# Mutating a minibinder against a CdaR GGDEF-like protein

The target is a CdaR GGDEF-like domain-containing protein from Dictyobacter.

Target sequence, possibly a single domain: MREQLVKLEDVNADLLELVRTSVEMSLASIEGDEDLIPVLNIKTTMIVLQADSLDEARQAVQNVLDSSSVEHGVLLYNDYATIEGGLRARALLAEAYERDKDMCLRFAQYYRPSKRAGFLNRAQPLERIGELIFMPACSNDCA

Starting binder: QKPLLRFKIQPFGSKGPDPVVELDYSPDIKKIEINLDEEKQTLEVTIDGETYTYDLNDPDSVQ

Backbone model:
């Protein structure tokens, strides 16, 4: 599969803004160490994609973008991450799509899940780890 | 039966009790268009050429 190097400064400004806003909103909505149901944000509309797999969610993203008059979409979901230093973390992953393009741009925000005061733990707020990371574009390999 | 994918469609940033349009999406659907009119507070969803209009100001019409 081909790889193209896209620099962050060359990313469409409206798409980057949608990514940043989407990451902020998803982080604000995540409670504890829960899995985020994949969400597609298309500017003024949010679509929660309740699917059996992420691959089905991605297919729906492509169909919406291929058929829609909107130019951009951001798919968000989370996963587990291992960071250096041995601490357990999560990653909020954002896949940014442009209409009529077969590539997505990938972003990650590492974070430590919030914890409510419980049986054995003190309450801890969600904590971002580092800045938003821009990863190289990945054509059709997002599956 | 093919796996069922369910959409919950709502304005960006909406929360909790805000109206949500729920519909079943199948991988067999070839085209879906979603158009939110913020002035009229209507959501139009077109599925393979058939258009459905939801009034977000009427919670009974979108649930």
């Amino acid at each position: 599969m081909r790889e193209q190097l896209v620099k962050l400064e060359d990313v469409n400004a409206d798409l980057l803004e949608l990514v940043r806003t989407s990451v902020e909103m998803s982080l604000a909505s995540i409670e504890g160490d829960e899995d985020l149901i994949p969400v597609l944000n298309i500017k003024t509309t949010m679509i929660v994609l309740q699917a059996d797999s992420l691959d089905e969610a991605r297919q729906a993203v492509q169909n919406v973008l291929d058929s829609s008059s909107v130019e951009h979409g951001v798919l968000l979901y989370n996963d587990y991450a291992t960071i250096e230093g041995g601490l357990r973390a999560r990653a909020l992953l954002a896949e940014a799509y442009e209409r009529d393009k077969d590539m997505c741009l990938r972003f990650a925000q590492y974070y430590r899940p919030s914890k409510r005061a419980g049986f054995l733990n003190r309450a801890q707020p969600l904590e971002r780890i580092g800045e938003l990371i821009f990863m190289p574009a990945c054509s059709n390999d997002c599956a | 039966q093919k796996p069922l994918l369910r959409f919950k469609i709502q304005p960006f940033g909406s929360k909790g009790p805000d109206p949500v349009v729920e519909l079943d999406y199948s991988p067999d659907i070839k085209k879906i268009e979603i158009n939110l009119d913020e002035e009229k507070q209507t959501l139009e969803v077109t599925i393979d050429g058939e258009t459905y209009t939801y009034d977000l100001n009427d919670p009974d019409s979108v649930q």

All structures and binding effects described here are computed predictions, not experimental findings.

## 1. L5F + K31S

Binder Leu5, on the first strand, rests against target Leu49, Gln50 and Ala51, while loop residue Lys31 touches target Ser67. What happens if the first becomes phenylalanine and the second serine?

The predicted effect is negative, and no reliable pose emerges. The ring may crowd its neighbours, but either mutation could be responsible.

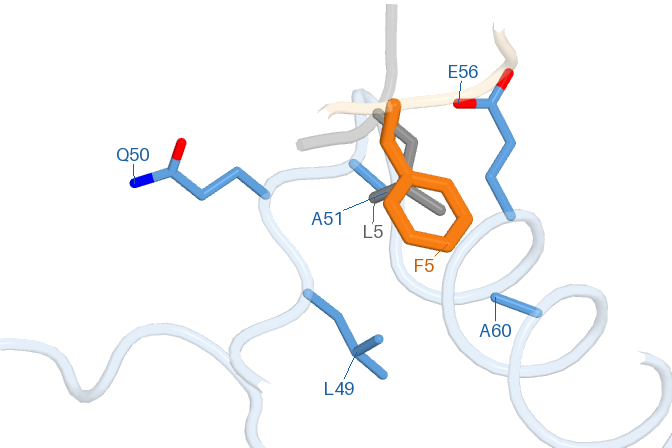
L5F beside target Leu49, Gln50 and Ala51, with the old side chain gray, the new one orange and target residues blue. Each close-up shows one of several predicted models, with close polar atoms joined by dashes; only those that persist from model to model count as bonds in the text.

## 2. F12L + G16D

Binder loop residue Phe12 touches target Thr21, Met25, Asn41, Thr44 and Thr45, with a backbone hydrogen bond to Thr44. Binder Gly16 has no lasting contact. Do leucine and aspartate make a difference?

Predicted binding is about unchanged, so the starting design remains the running best. Leu12 keeps all those contacts except Thr21, suggesting that an aromatic ring is dispensable, and Asp16 finds no steady partner.

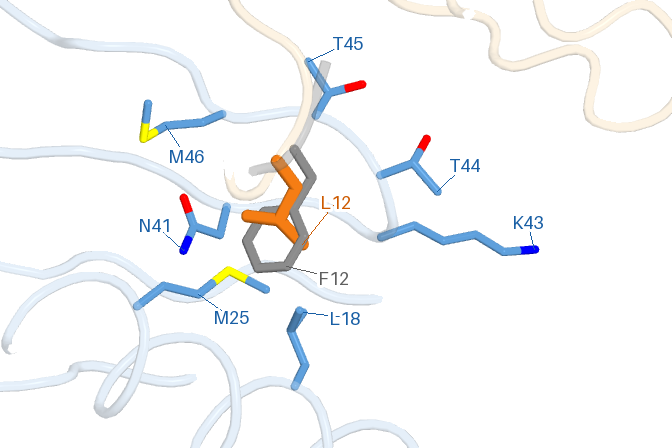
F12L among target Met25, Asn41, Thr44 and Thr45.

## 3. F12K + Y25F

Binder Tyr25, on the second strand, lies against target Ala60 and hydrogen-bonds to target Asn63. What if it loses its hydroxyl while binder Phe12, beside target Met25, becomes lysine?

This variant is a poorer predicted binder and cannot be placed with confidence. Losing the hydrogen bond and putting a charge beside methionine are both plausible costs.

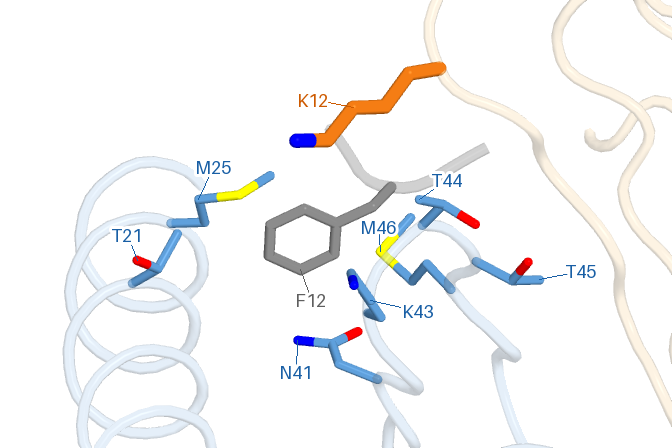
F12K laid onto the earlier pose, near target Thr21, Met25 and Asn41.

## 4. F7Y + E38R

On the binder's first strand, Phe7 sits among target Ile47, Leu49, Ala60 and Val64, while loop residue Glu38 grazes target Thr44. How do tyrosine and arginine fare in their places?

The pair is computed to be unfavorable, leaving the binding mode uncertain. Tyrosine may bury a hydroxyl among nonpolar side chains, though the charge reversal could also contribute.

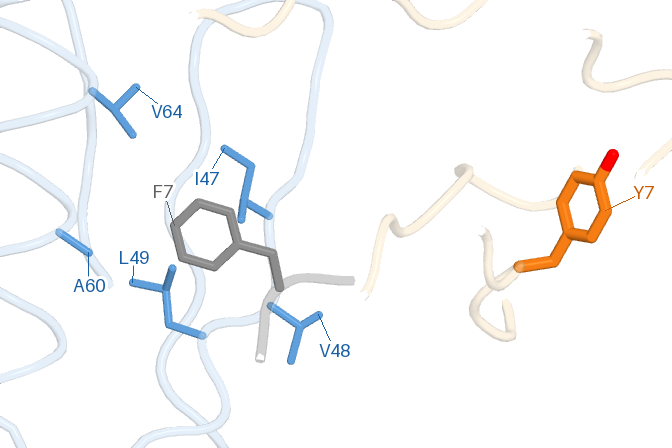
F7Y overlaid on the earlier pose, with target Ile47, Leu49, Ala60 and Val64.

## 5. P3L + Q10N

Binder Pro3 touches target Glu56, and binder Gln10 lies against target Met46, their backbones hydrogen-bonded. What comes of replacing the proline with leucine and shortening the glutamine to asparagine?

These mutations are expected to hurt, and they give no dependable pose. Asparagine generally suits strands less well than glutamine, so weaker backbone pairing is one possibility.

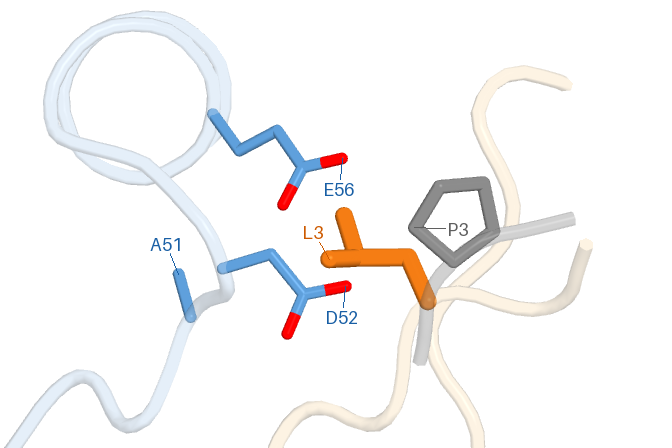
P3L placed on the earlier pose, near target Ala51, Asp52 and Glu56.

## 6. L5I + F12L

Binder Leu5 still meets target Leu49, Gln50 and Ala51, and binder Phe12 the patch around target Met25 and Thr44. What if isoleucine at 5 accompanies leucine at 12?

The predicted effect is positive, and this becomes the running best. Ile5 trades target Gln50 for Glu56, Leu12 keeps the backbone bond to target Thr44, and binder Glu33 now touches target Ser68. Isoleucine branches near the backbone and may steady the strand. The neutral result in trial 2 points toward L5I, without isolating it.

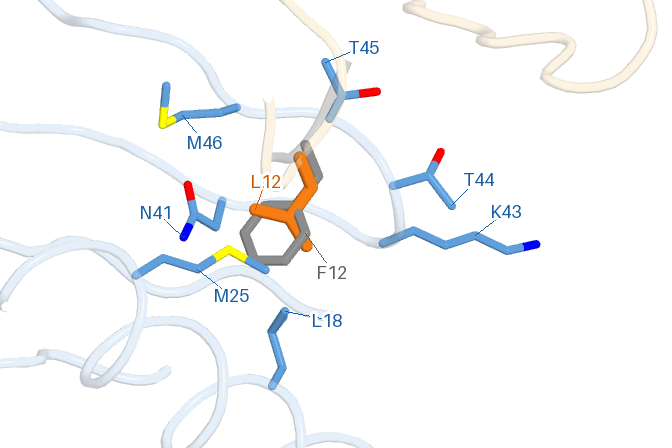
F12L with target Met25, Asn41 and Thr44.

## 7. R6W + L36H

Binder Arg6 pairs its backbone with target Gln50, and Leu36, on the binder's third strand, touches target Thr44. How does the interface take tryptophan and histidine, respectively?

The result is a poorer predicted binder. With no trustworthy pose, contacts cannot explain why.

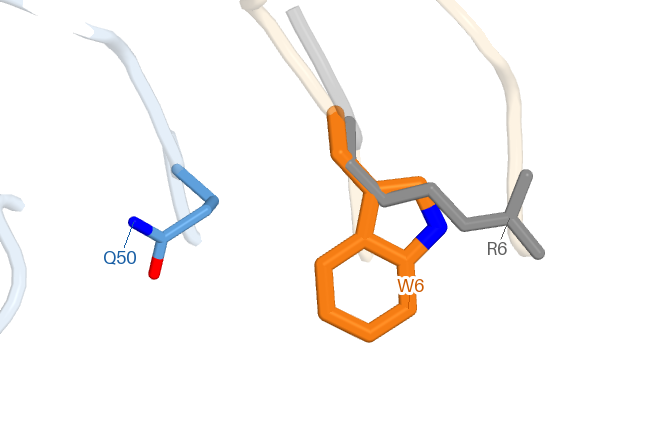
R6W beside target Gln50.

## 8. L12I + Y25F

Binder Leu12 contacts target Met25, Asn41, Thr44 and Thr45, while binder Tyr25 hydrogen-bonds to target Asn63. What do their close relatives, isoleucine and phenylalanine, do here?

Together they are computed to be strongly unfavorable, and the binder has no clear placement. As in trial 3, the missing hydroxyl is a suspect, although isoleucine's branching may also fit the loop poorly.

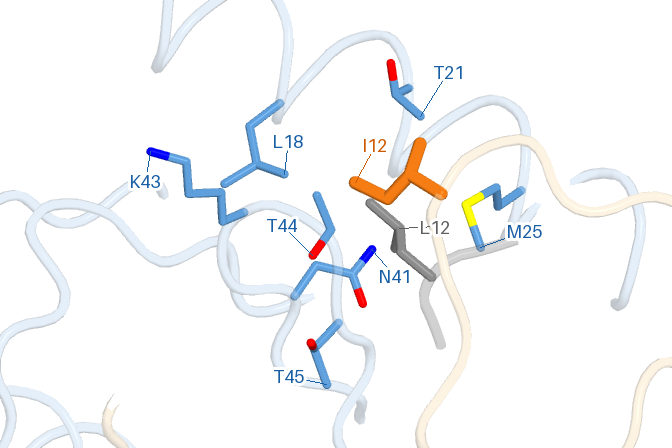
L12I near target Met25, Asn41, Thr44 and Thr45.

## 9. R6F + Y25R

Binder Arg6 shares a backbone bond with target Gln50, and binder Tyr25 meets Ala60 and Asn63 on a target helix. What if they become phenylalanine and arginine?

The predicted effect is sharply negative, again without a reliable pose. Arginine may be unable to reproduce tyrosine's ring packing and hydrogen bond, but R6F could share the blame.

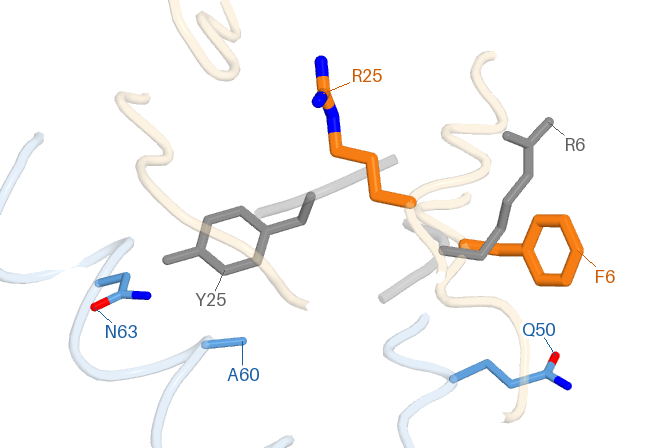
R6F + Y25R with target Gln50, Ala60 and Asn63.

## 10. K8L + E38K

Binder Lys8 lies across target Val48 and Gln50, with a backbone bond to the valine. Binder Glu38 now rests on target Thr44. What follows from leucine at 8 and lysine at 38?

The pair is expected to help and is carried forward. Both positions keep their partners, so contacts alone do not explain the gain. Leucine may suit the nonpolar valine better, and Lys38 may complement the target's overall negative charge.

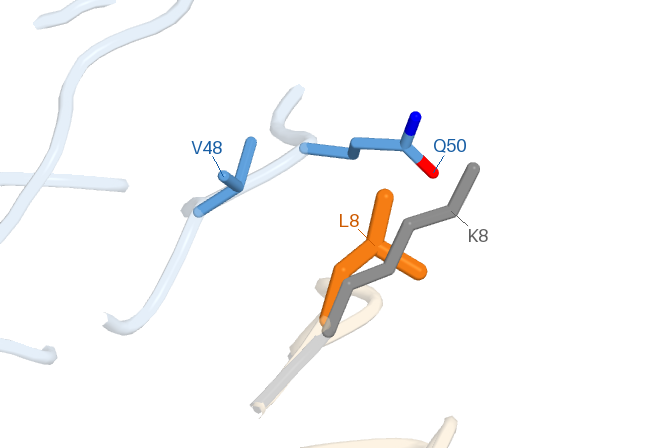
K8L against target Val48 and Gln50.

## 11. E33Q + T53N

Glu33, on the binder's third strand, touches target Ser68, whereas binder Thr53 has no steady contact. Does it matter if they become glutamine and asparagine?

This is a better predicted binder and the new running best. Gln33 settles against target Ser67 and hydrogen-bonds to its backbone. Binder Ile29 gains a backbone bond to target Asn63, binder Leu36 shifts from target Thr44 to Thr45, and binder Lys31 leaves Ser67. Glutamine can donate a hydrogen bond where glutamate cannot, a likely explanation, though T53N is not tested separately.

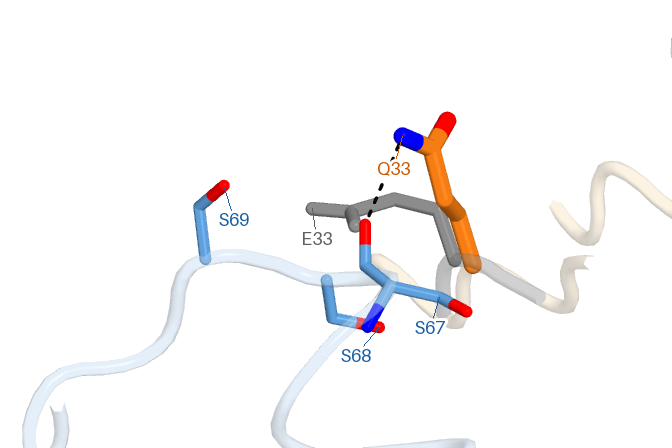
E33Q beside target Ser67, Ser68 and Ser69.

## 12. P3S + F7L

Binder Pro3 by now has no lasting contact, while binder Phe7 still spans target Ile47, Leu49, Ala60 and Val64. How do serine and leucine compare?

The combination is computed to be unfavorable. Ser3 finds no steady partner, and Leu7 reaches only target Ile47. Leucine seems too small to bridge the target's strand and helix.

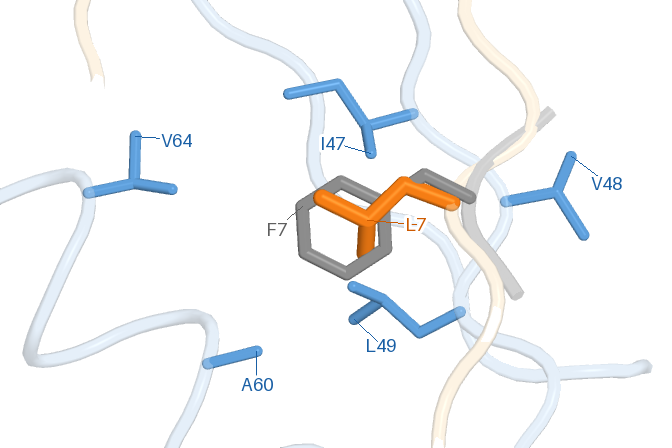
F7L among target Ile47, Leu49, Ala60 and Val64.

## 13. F7L + Q33E

Binder Phe7 occupies that same nonpolar patch, and binder Gln33 bonds to the backbone of target Ser67. What if leucine at 7 comes with a return to glutamate at 33?

This is expected to hurt considerably. Leu7 again touches only target Ile47, while Glu33 loses the hydrogen bond and merely brushes target Ser67 and Ser68. The losses probably add up.

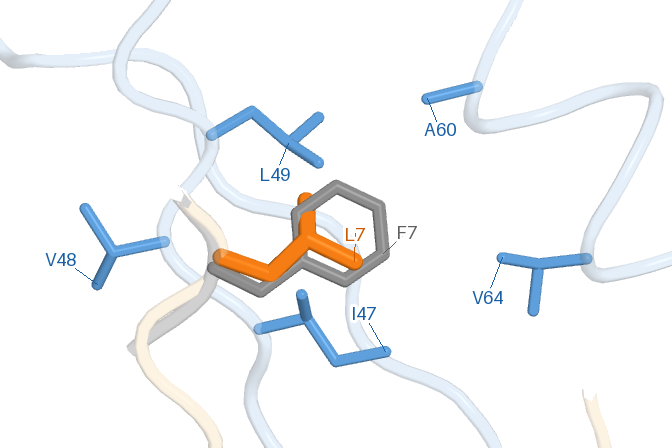
F7L with target Ile47, Leu49 and Val64.

## 14. L4N + Q33Y

Binder loop residue Leu4 only skims target Gln50, while binder Gln33 holds its bond to target Ser67. What do asparagine and tyrosine bring?

They make a much poorer predicted binder. Asn4 has only glancing contacts, and Tyr33 lies against target Ser68 without the hydrogen bond. Binder Ile29 also loses its bond to target Asn63, so the bulky ring may disturb this edge of the interface.

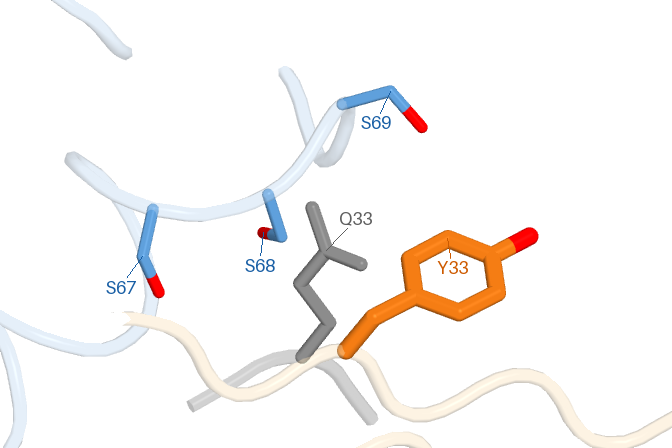
Q33Y near target Ser67, Ser68 and Ser69.

## 15. I5L + Q10L

Binder Ile5 touches target Leu49, Ala51 and Glu56, and binder Gln10 pairs with target Met46. What happens when both become leucine?

The predicted effect is strongly negative, and no convincing pose appears. Undoing L5I may unsettle the strand, but Gln10 was also replaced in the unfavorable trial 5, so either could matter.

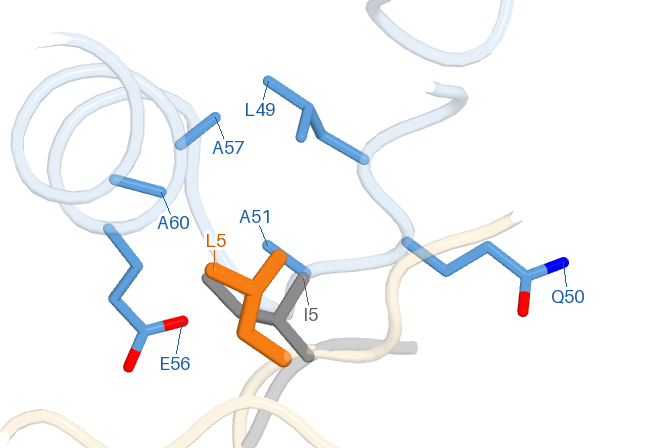
I5L beside target Leu49, Ala51 and Glu56.

## 16. P3S + S26T

Neither Pro3 nor Ser26, both in binder loops, keeps steady contact with the target. What is the effect of serine at 3 and threonine at 26?

The pair is computed to be favorable and joins the running best. Ser3 touches and hydrogen-bonds to target Glu56, while Thr26 has no lasting partner. The new bond may explain the gain, although it was absent when P3S accompanied F7L.

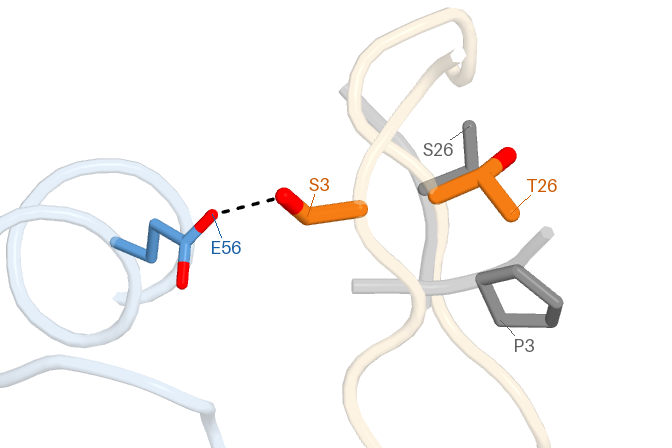
P3S + S26T with target Glu56, the old binder laid onto the new pose.

## 17. F7L + Q33E

Binder Phe7 still bridges target Ile47, Leu49, Ala60 and Val64, and binder Gln33 still bonds to target Ser67. How do leucine and glutamate fare in the updated running best?

The predicted effect is negative, so neither is kept. Leu7 reaches target Ile47 and Leu49 but misses the helix, and Glu33 again lacks the hydrogen bond. The same losses as before probably apply.

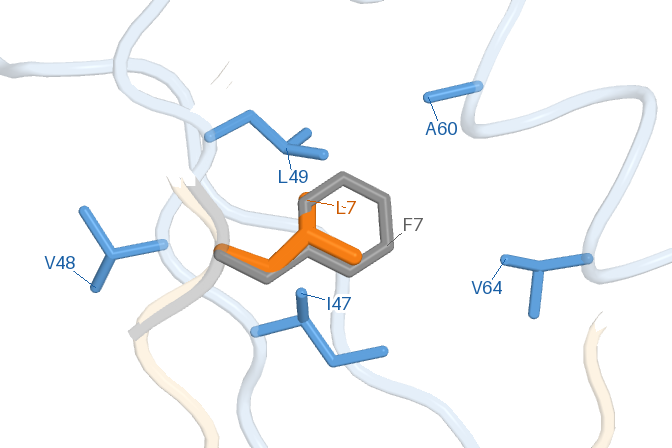
F7L near target Ile47, Leu49, Ala60 and Val64.

## The overall best design

The design from trial 16 is the overall best, a far better predicted binder than the start, with a confidently modelled interface. It carries P3S + L5I + K8L + F12L + S26T + E33Q + E38K + T53N.

Final sequence: QKSLIRFLIQPLGSKGPDPVVELDYTPDIKKIQINLDKEKQTLEVTIDGETYNYDLNDPDSVQ

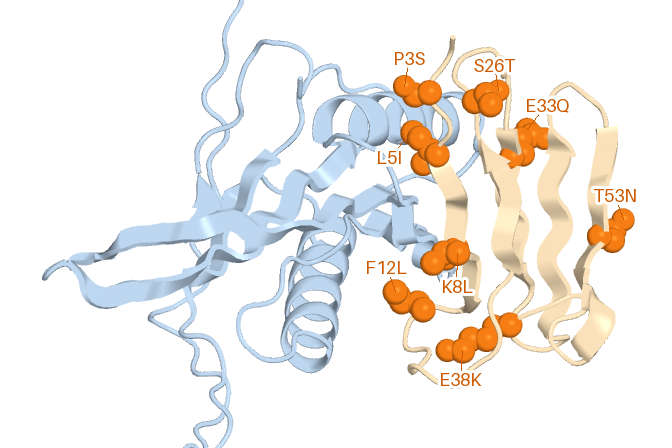
The final complex, with the target pale blue, the binder pale orange and side chains that differ from the start as orange spheres.

## What this target wants from a binder

The predictions favor a binder strand that pairs with the target's own, with the backbones of binder Arg6, Leu8, Gln10 and loop residue Leu12 bonded to target Gln50, Val48, Met46 and Thr44. Along this stretch they favor isoleucine at 5, a phenylalanine at 7 that reaches the target helix, leucine at 8, and leucine or phenylalanine at 12. Binder Ile9 and Ile34 add nonpolar packing against target Ile47, as binder Ile32 does against target Val64.

Along the helix, the favored side chains are hydrogen-bond donors: binder Ser3 for target Glu56, binder Tyr25 for target Asn63, and binder Gln33 for the backbone of target Ser67.

The predictions argue against leucine or tyrosine at binder position 7, lysine or isoleucine at 12, glutamate or tyrosine at 33, aromatics at 5 or 6, and replacing Gln10 or Tyr25. Because every trial pairs mutations, these single-position preferences remain inferences.